Design review of a minibinder against a Microbacteriaceae 3-hydroxyacyl-CoA dehydrogenase

The chemical problem at this site was to cover small hydrophobic side chains on a set of beta strands while accommodating the charged and polar groups around them. Burying nonpolar surface generally favors association, but burying a charge without a partner is costly. The target was a 3-hydroxyacyl-CoA dehydrogenase from Microbacteriaceae, and the binder was a helical miniprotein of 81 residues. All structures and binding effects described here were computed, not measured.

Target sequence: MPDPRPLVTNLARCVIEILAGARDIEQIARWVSDEVYRHLLKRCVLATRARSARSASAPRPTFSVGAVRLTEPDAGVVEAVVVMHGRARSRAVAIRLEAMGARWRATAIHVL

Starting binder: DDDDDDDDEDEKLFEKVFAQIKKLMKQAAAQNKPPVEKRVVKILKKNRKKLSSDKFAKLFLNIFDLNGPFFFAVVKRLNQQ

Backbone model:
């Protein structure tokens, strides 16, 4: 199995960028379950509406990766929390991965 | 000056809130999980804007460190609203 740590870190970054309107959700669609995809789409619509209400063309946020916690509670299961440091605030991103053959797939992603 | 005082108050609030959550999580280990999950969600919602974002993110790290499956149940509830 590939190392899950770079994957959870990259997914967290991508999800934050997707919610900021800077990345197309389709770029991670193959890495997430249908349930996660639908959840993220709903969050994207809400985030887009909030930006429009602010009349924001805010600068593209920069992010650095902070703390990463990763556990393997069962074979083929990874649970992780990634803290992302943006310019305005820090956010935790919770990610659950499940093995699907030789690859990981995210079955839960929660931006907190 | 005021920044130092605010950081001190922020850390004290964080410690108080995490201690409250930790106590509830010990109860969940002994008893019925779902009512405790809802109480933790209420505490998190109450304190989200009172804590700095760094300290609020640290709450999630600490809860996860104590019990990952409980953490995921809590955040699922938090995001359903």
């Amino acid at each position: 199995m590939p190392d899950p740590r770079p994957l959870v870190t990259n997914l967290a970054r991508c999800v934050i960028e997707i919610l900021a309107g800077a990345r197309d959700i389709e770029q991670i669609a193959r890495w997430v379950s249908d349930e996660v995809y639908r959840h993220l789409l709903k969050r994207c619509v809400l985030a887009t509406r909030a930006r429009s209400a602010r009349s924001a063309s805010a600068p593209r946020p920069t992010f650095s990766v902070g703390a990463v916690r990763l556990t393997e509670p069962d074979a083929g299961v990874v649970e992780a929390v990634v803290v992302m440091h943006g310019r305005a605030r820090s956010r935790a991103v919770a990610i659950r991965l499940e093995a699907m053959g030789a690859r990981w797939r995210a079955t839960a992603i929660h931006v907190l | 000056d005021d920044d130092d005082d605010d950081d001190d108050e922020d850390e004290k609030l964080f410690e108080k809130v995490f201690a409250q959550i930790k106590k509830l999580m010990k109860q969940a280990a002994a008893q019925n999980k779902p009512p405790v999950e809802k109480r933790v969600v209420k505490i998190l919602k109450k304190n989200r804007k009172k804590l700095s974002s760094d300290k609020f993110a640290k709450l999630f790290l600490n809860i996860f460190d104590l019990n990952g499956p409980f953490f995921f149940a809590v955040v699922k509830r938090l995001n359903q609203q």

A script chose the mutations, all in the binder, and made each candidate from the parent, meaning the best design so far. The starting binder met the target through helix 3, bearing Phe60, Leu61 and Phe64, and helix 4, bearing Phe71, Phe72 and Val75.

1. R48Y+F64V+F72L+V75K was predicted to bind much worse than the parent. No reliable binding geometry emerged, so only the old contacts offered clues. Binder Phe64 had covered target Arg69, Thr71 and Glu79 through Val81, while binder Val75 had rested against target His110 and Leu112. Shrinking both rings and putting a charge beside that leucine may have undermined the hydrophobic contact.

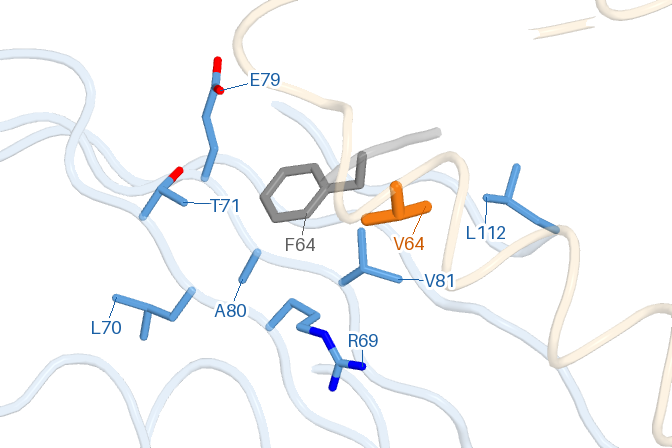
F64V laid onto the parent's pose near target Arg69, Thr71 and Val81, with the old side chain gray, the new one orange and target residues blue. These views use one predicted model apiece and draw its polar contacts as dashes; the discussion ignores those that don't recur across predictions.

2. With D54E+L61F+L78I, the modelled interaction got weaker. Binder Phe61 kept the leucine's contacts with target Ala67, Val81 and Val83 and added Val68 and Arg69. However, binder Glu54 lost the aspartate's hydrogen bond to target Ser90, and position 78 lost a marginal contact. The wider reach of the ring apparently did not compensate.

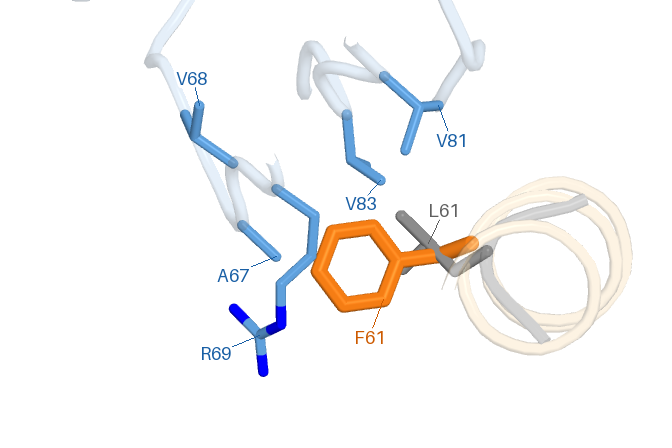
L61F beside target Ala67, Val68, Arg69, Val81 and Val83.

3. D54T+A57G+F60L+F72Q had a strongly negative predicted effect, and the binder could not be placed with confidence. In the parent, Ala57 had met target Val83, Phe60 had covered target Ala92 and Leu112, and Phe72 had lain along target Ala94 through Arg96. Lost nonpolar surface and glycine's tendency to loosen helices were both plausible causes.

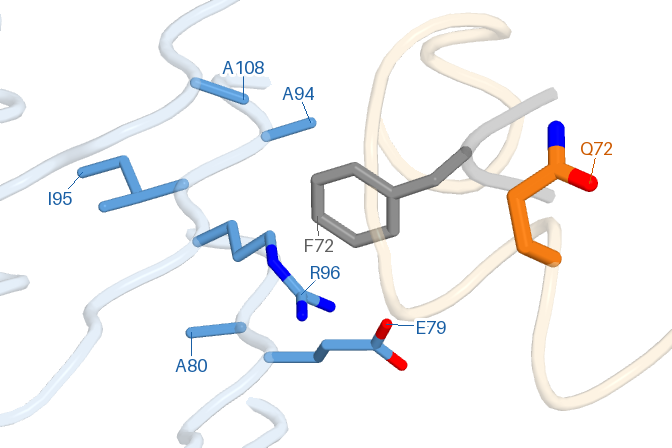
F72Q laid onto the parent's pose near target Glu79, Ala94, Ile95 and Arg96.

4. D54H+L61F+P69Y+F72D was a far poorer predicted binder, again without a dependable pose. Binder Phe72 had contacted target Glu79, Ala94, Ile95 and Arg96. An aspartate there would bring negative charge near the glutamate and leave nonpolar surface uncovered, although the other mutations may have contributed.

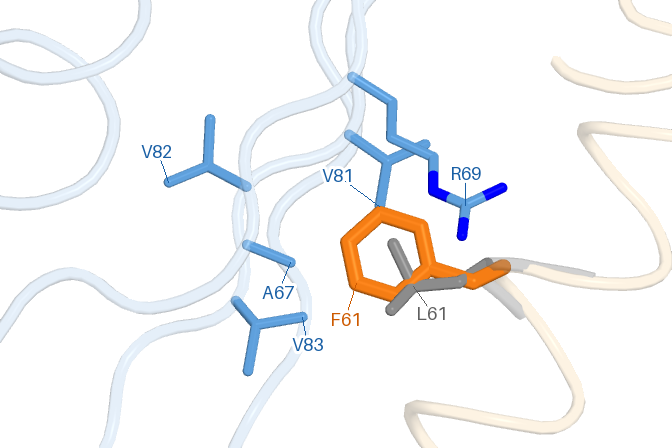
L61F with target Ala67, Arg69, Val81 and Val83.

5. S53A+D54N+L61M+F64L was predicted to bind worse. Binder positions 53 and 54 both lost their hydrogen bonds to target Ser90. Binder Leu64 retained target Glu79 and Ala80 but no longer reached Arg69, Thr71 or Val81, and binder Met61 traded target Val83 for Arg69. Helix 3 seemed to have loosened at both its polar and its aromatic contacts.

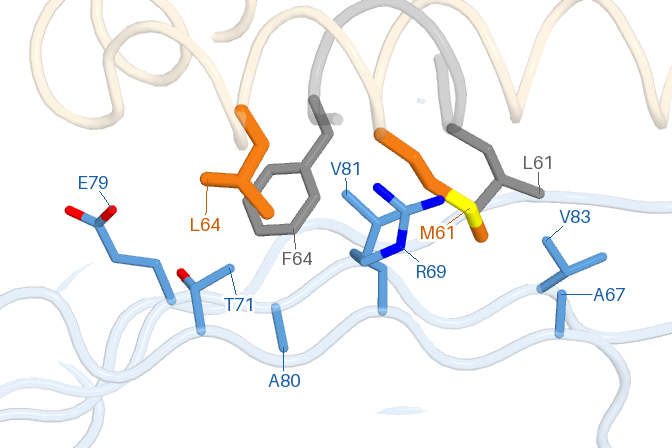
F64L and L61M near target Ala67, Arg69, Glu79 and Val81.

6. F60Y+P69E+F72L left predicted binding essentially unchanged, and the parent was retained. Binder Tyr60 preserved the ring's contacts with target Ala92 and Leu112. Binder Leu72 lost target Ile95 and Arg96, while the backbone of binder Glu69 gained a hydrogen bond to target Glu79. These changes may have offset one another, or each may have mattered little.

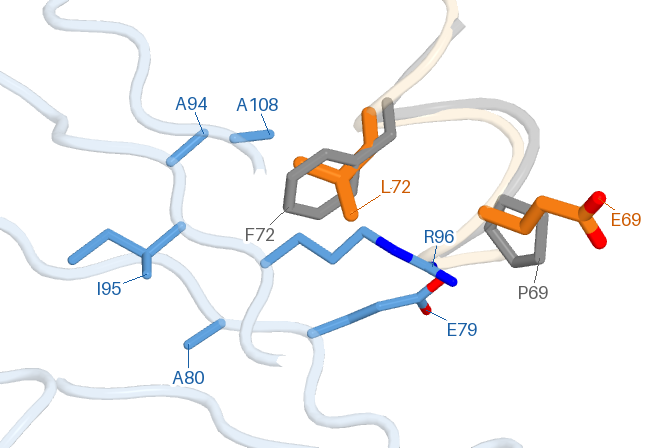
F72L and P69E near target Glu79, Ala94 and Arg96.

7. With L61V+F72M+V75A+N79E, the modelled interaction got stronger, and this candidate became the parent. Binder Asn79 had engaged only target His110. The glutamate kept that hydrogen bond, added others to target His39 and the Val111 backbone, and formed a salt bridge with target Arg43. Binder Met72 and Ala75 kept their predecessors' partners, while binder Val61 exchanged target Ala67, Val81 and Val83 for Arg69. The longer, charged side chain at position 79 offered the likeliest explanation, though it was not tested alone.

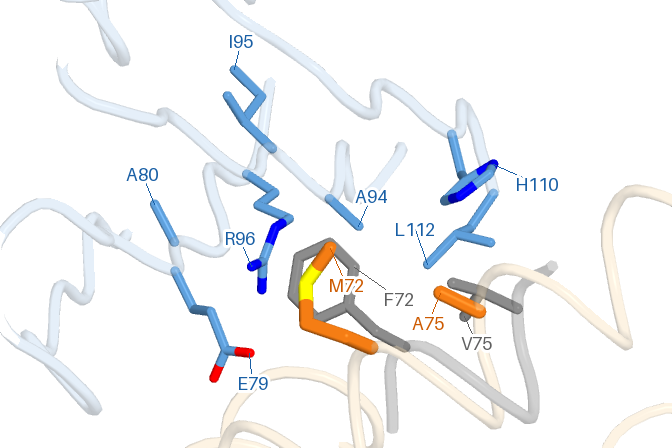
F72M and V75A with target Ala94, Arg96, His110 and Leu112.

8. F71V+M72V+A75N+K76D was predicted to bind much worse than the new parent. Binder Phe71 had bridged target Val81, Ala94 and Leu112, whereas valine only grazed Ala94. Binder Val72 kept target Glu79 but lost Ala94 through Arg96. The short valines probably left this patch poorly covered, even though binder Asn75 and Asp76 still reached target His110.

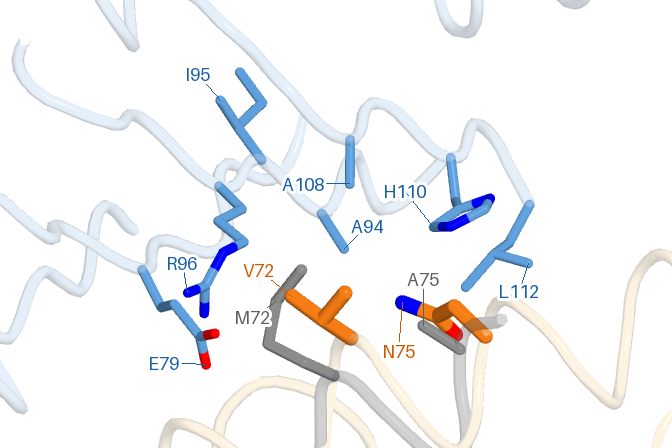
M72V and A75N near target Glu79, Ala94, His110 and Leu112.

9. For R48F+S53L+D65T+F71V, the predicted effect was strongly negative. Binder Val71 had no persistent partner, and several polar links disappeared: from binder Arg48 to the target Leu112 backbone, from binder Ser53 to the target Ser90 backbone, and from binder Asp65 to target Arg69. New contacts between binder Leu53 and target Val83 and Arg91 appeared to be a poor exchange.

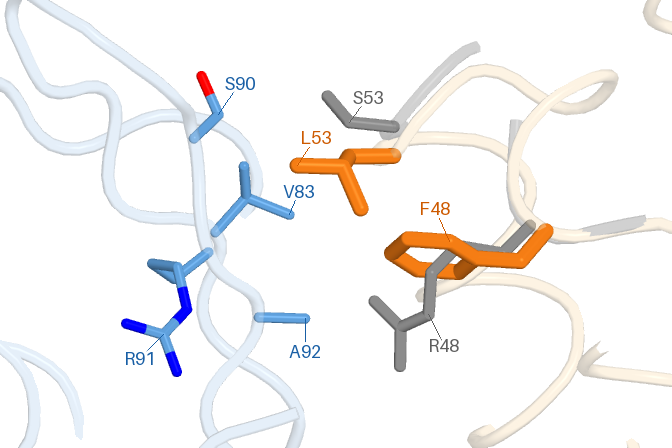
S53L and R48F near target Val83, Ser90, Arg91 and Ala92, with the parent laid onto the new pose.

10. A57E+F64T+E79S gave a far poorer predicted binder. Of the ring's former partners, binder Thr64 retained only target Val81. Binder Ser79 still hydrogen-bonded to target His110 but lost His39, Arg43 and Val111, as might be expected of a short, neutral side chain. Both helices thus gave up extensive contacts, which probably outweighed the added reach of binder Glu57.

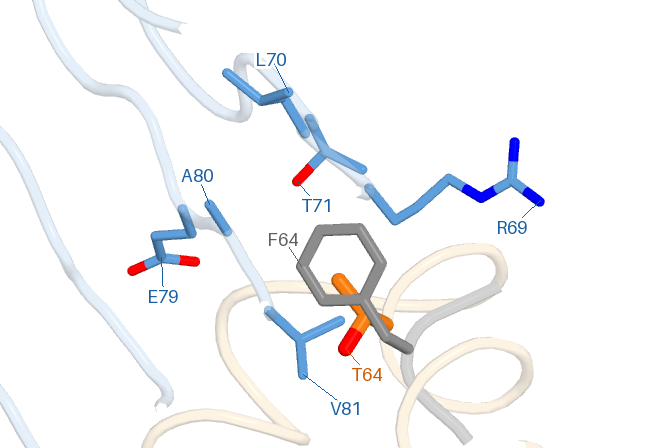
F64T beside target Arg69, Thr71, Glu79 and Val81.

11. A57L+F64Y+D65S+E79Q made the modelled interaction much weaker. Binder Tyr64 added hydrogen bonds to target Arg69, Thr71 and Glu79, but binder Ser65 and Gln79 lost the salt bridges to target Arg69 and Arg43, respectively. Since glutamine is close to glutamate in size, missing charge was a plausible cause. Binder Leu57 also shifted away from target Val83.

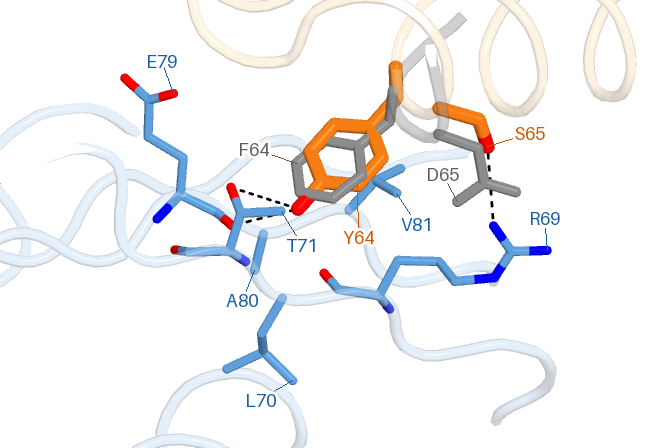
F64Y and D65S with target Arg69, Thr71 and Glu79.

12. A57M+G68I+P69K+F71Y was predicted to bind worse. Binder Met57 extended from target Val83 to Ser90, Arg91, Ala92 and Leu112. Binder Tyr71, however, kept only target Val81, losing Ala94 and Leu112. Its hydroxyl may have suited that nonpolar patch poorly, or the larger methionine may have competed for space.

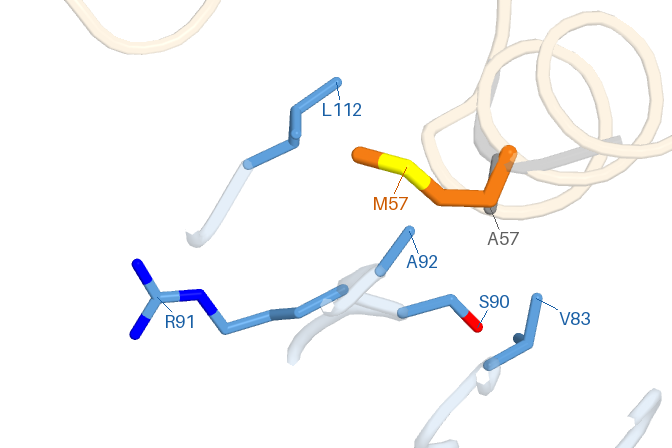
A57M among target Val83, Ser90, Arg91, Ala92 and Leu112.

13. L24Y+M25I+R39K had a positive predicted effect and was carried forward as the parent. These positions lay in binder helices 1 and 2, and none made lasting contact with the target before or after mutation. At the interface, binder Pro69 merely eased away from target Glu79. The contacts did not explain the gain, although an effect on the binder's own fold was possible.

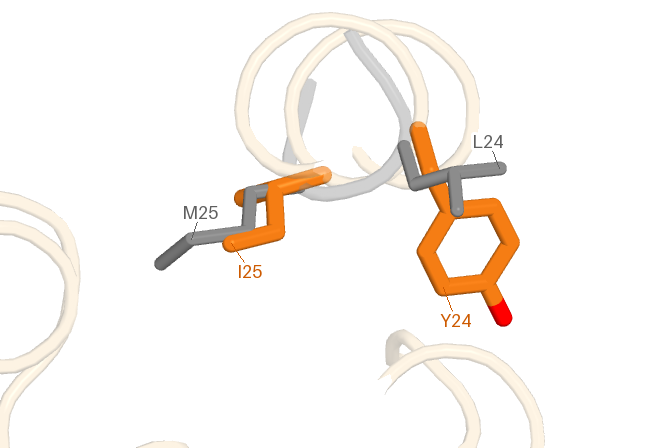
L24Y and M25I, with no target residue near enough to be drawn.

14. With R48I+S53A+G68N+A75I, the modelled interaction became much weaker than the new parent's, and no trustworthy pose was found. Binder Arg48 and Ser53 had hydrogen-bonded to the target backbone at Leu112 and Ser90, which their nonpolar replacement side chains could not do. Binder Ile75 might also have crowded target His110 and Leu112.

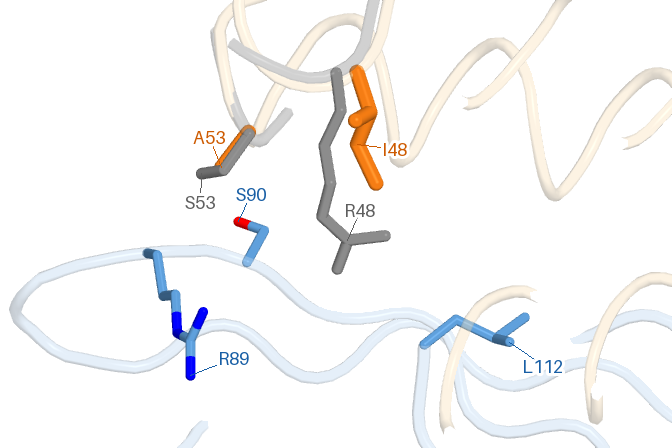
S53A and R48I laid onto the parent's pose near target Arg89, Ser90 and Leu112.

15. R48M+F64V+A75V was a poorer predicted binder. Binder Val64 kept target Arg69, Glu79 and Val81 but lost Leu70, Thr71 and Ala80, and binder Met48 gave up the hydrogen bond to target Leu112. Binder Val75 gained target Ala94, apparently too little to make up for those losses.

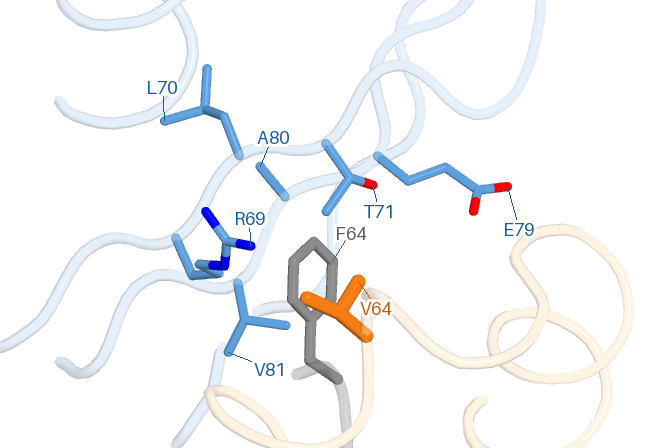
F64V beside target Arg69 through Thr71 and Glu79 through Val81.

16. The predicted effect of V61A+F64W+D65E+L78Q was negative. Binder Trp64 reached target Ala94 and hydrogen-bonded to the target Glu79 backbone, while binder Glu65 preserved the salt bridge to target Arg69. Yet binder Phe71 lost target Val81, Ala94 and Leu112, and binder Ala61 made only glancing contacts. The bulky indole may have gained its place at the neighboring ring's expense.

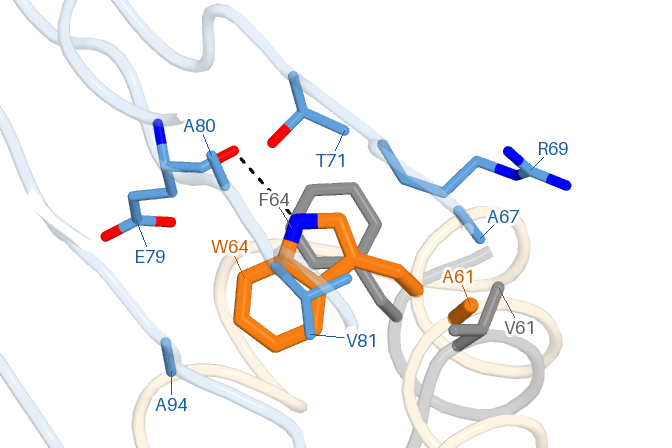
F64W and V61A near target Ala67, Arg69, Glu79, Val81 and Ala94.

17. R48K+F64Y+G68H+M72I weakened the modelled interaction. Binder Tyr64 again formed hydrogen bonds to target Thr71 and Glu79, both of which binder His68 also touched. Against that, binder Ile72 lost target Ala94 through Arg96, and binder Lys48 did not reproduce the arginine's bond to target Leu112. As with valine, branching near the backbone seemed to limit reach at position 72.

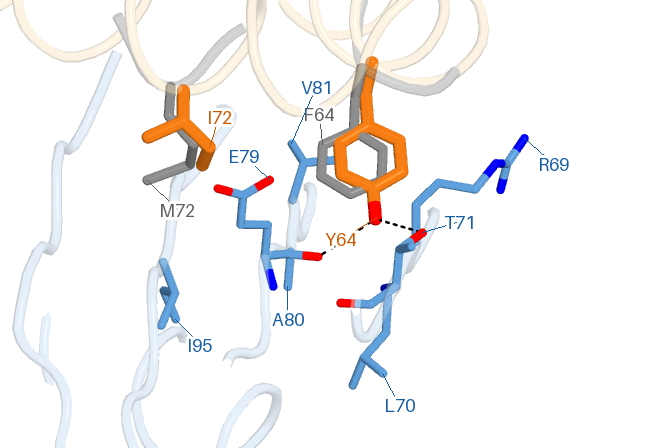
F64Y and M72I with target Arg69, Thr71, Glu79 and Ile95.

18. S53Y+D54Y+F64S was predicted to bind far worse. Binder Ser64 only brushed the surface that phenylalanine had covered. The tyrosines lay against target His85, Arg89 and Ser90 but lost the hydrogen bonds to Ser90, and binder Arg48 let go of target Leu112. Aromatic bulk at this edge apparently could not replace the ring at position 64.

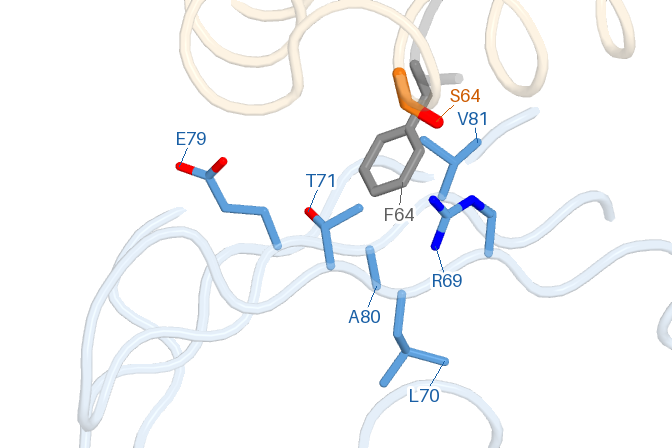
F64S near target Arg69, Thr71, Glu79 and Val81.

19. F18L+A57P+P69T was predicted to bind about as well as the parent, which was kept. Binder Pro57 retained target Val83 and added Ser90, while binder Ser53 lost its hold on that serine. Binder Thr69 gained hydrogen bonds to target Glu79, and position 18 remained without a target partner. Gains and losses may have balanced.

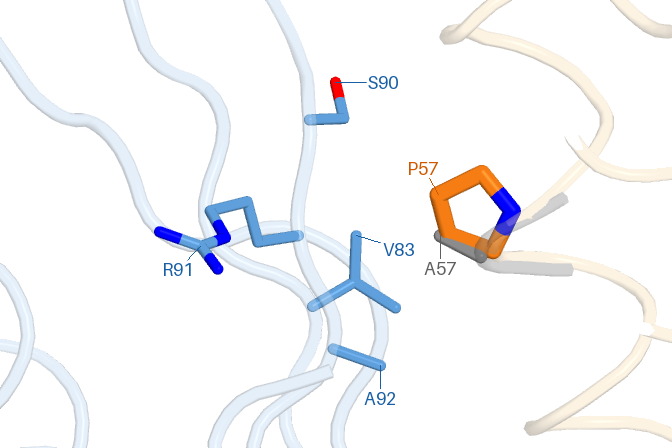
A57P beside target Val83, Ser90, Arg91 and Ala92.

The best design overall was candidate 13, which combined L61V+F72M+V75A+N79E with L24Y+M25I+R39K. It was a better predicted binder than the starting design, and its interface was modelled with confidence.

Final binder: DDDDDDDDEDEKLFEKVFAQIKKYIKQAAAQNKPPVEKKVVKILKKNRKKLSSDKFAKLFVNIFDLNGPFFMAVAKRLEQQ

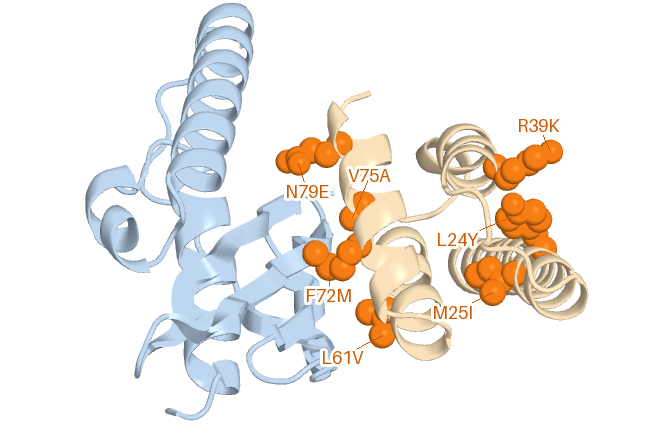
The final complex, with the target pale blue, the binder pale orange and side chains that differ from the start as orange spheres.

The predictions favored a nonpolar center with specific polar partners around it, although mutations always came in groups, so each positional preference is an inference. At the center were binder Phe64, spanning target Arg69 through Thr71 and Glu79 through Val81, and binder Phe71, over target Val81, Ala94 and Leu112. Every candidate that replaced either ring was predicted to bind worse, even when the replacement was aromatic. Binder position 60 accepted phenylalanine or tyrosine. At position 72, methionine or phenylalanine reached target Ala94 through Arg96, and leucine appeared tolerable. Alanine sufficed at binder positions 57 and 75, as did valine at 61.

Around that center, the predictions favored acidic side chains facing the target's arginines: binder Asp65 opposite target Arg69, and binder Glu79 among target His39, Arg43 and His110. They also favored keeping hydrogen bonds from binder Arg48 to the target Leu112 backbone and from binder Ser53 and Asp54 to target Ser90, though the Ser53 bond was once lost without net cost. They disfavored combinations that shrank the central rings, neutralized the salt-bridging acids, or put polar or beta-branched residues at position 72. Added contacts were an unreliable guide when established ones were lost alongside them.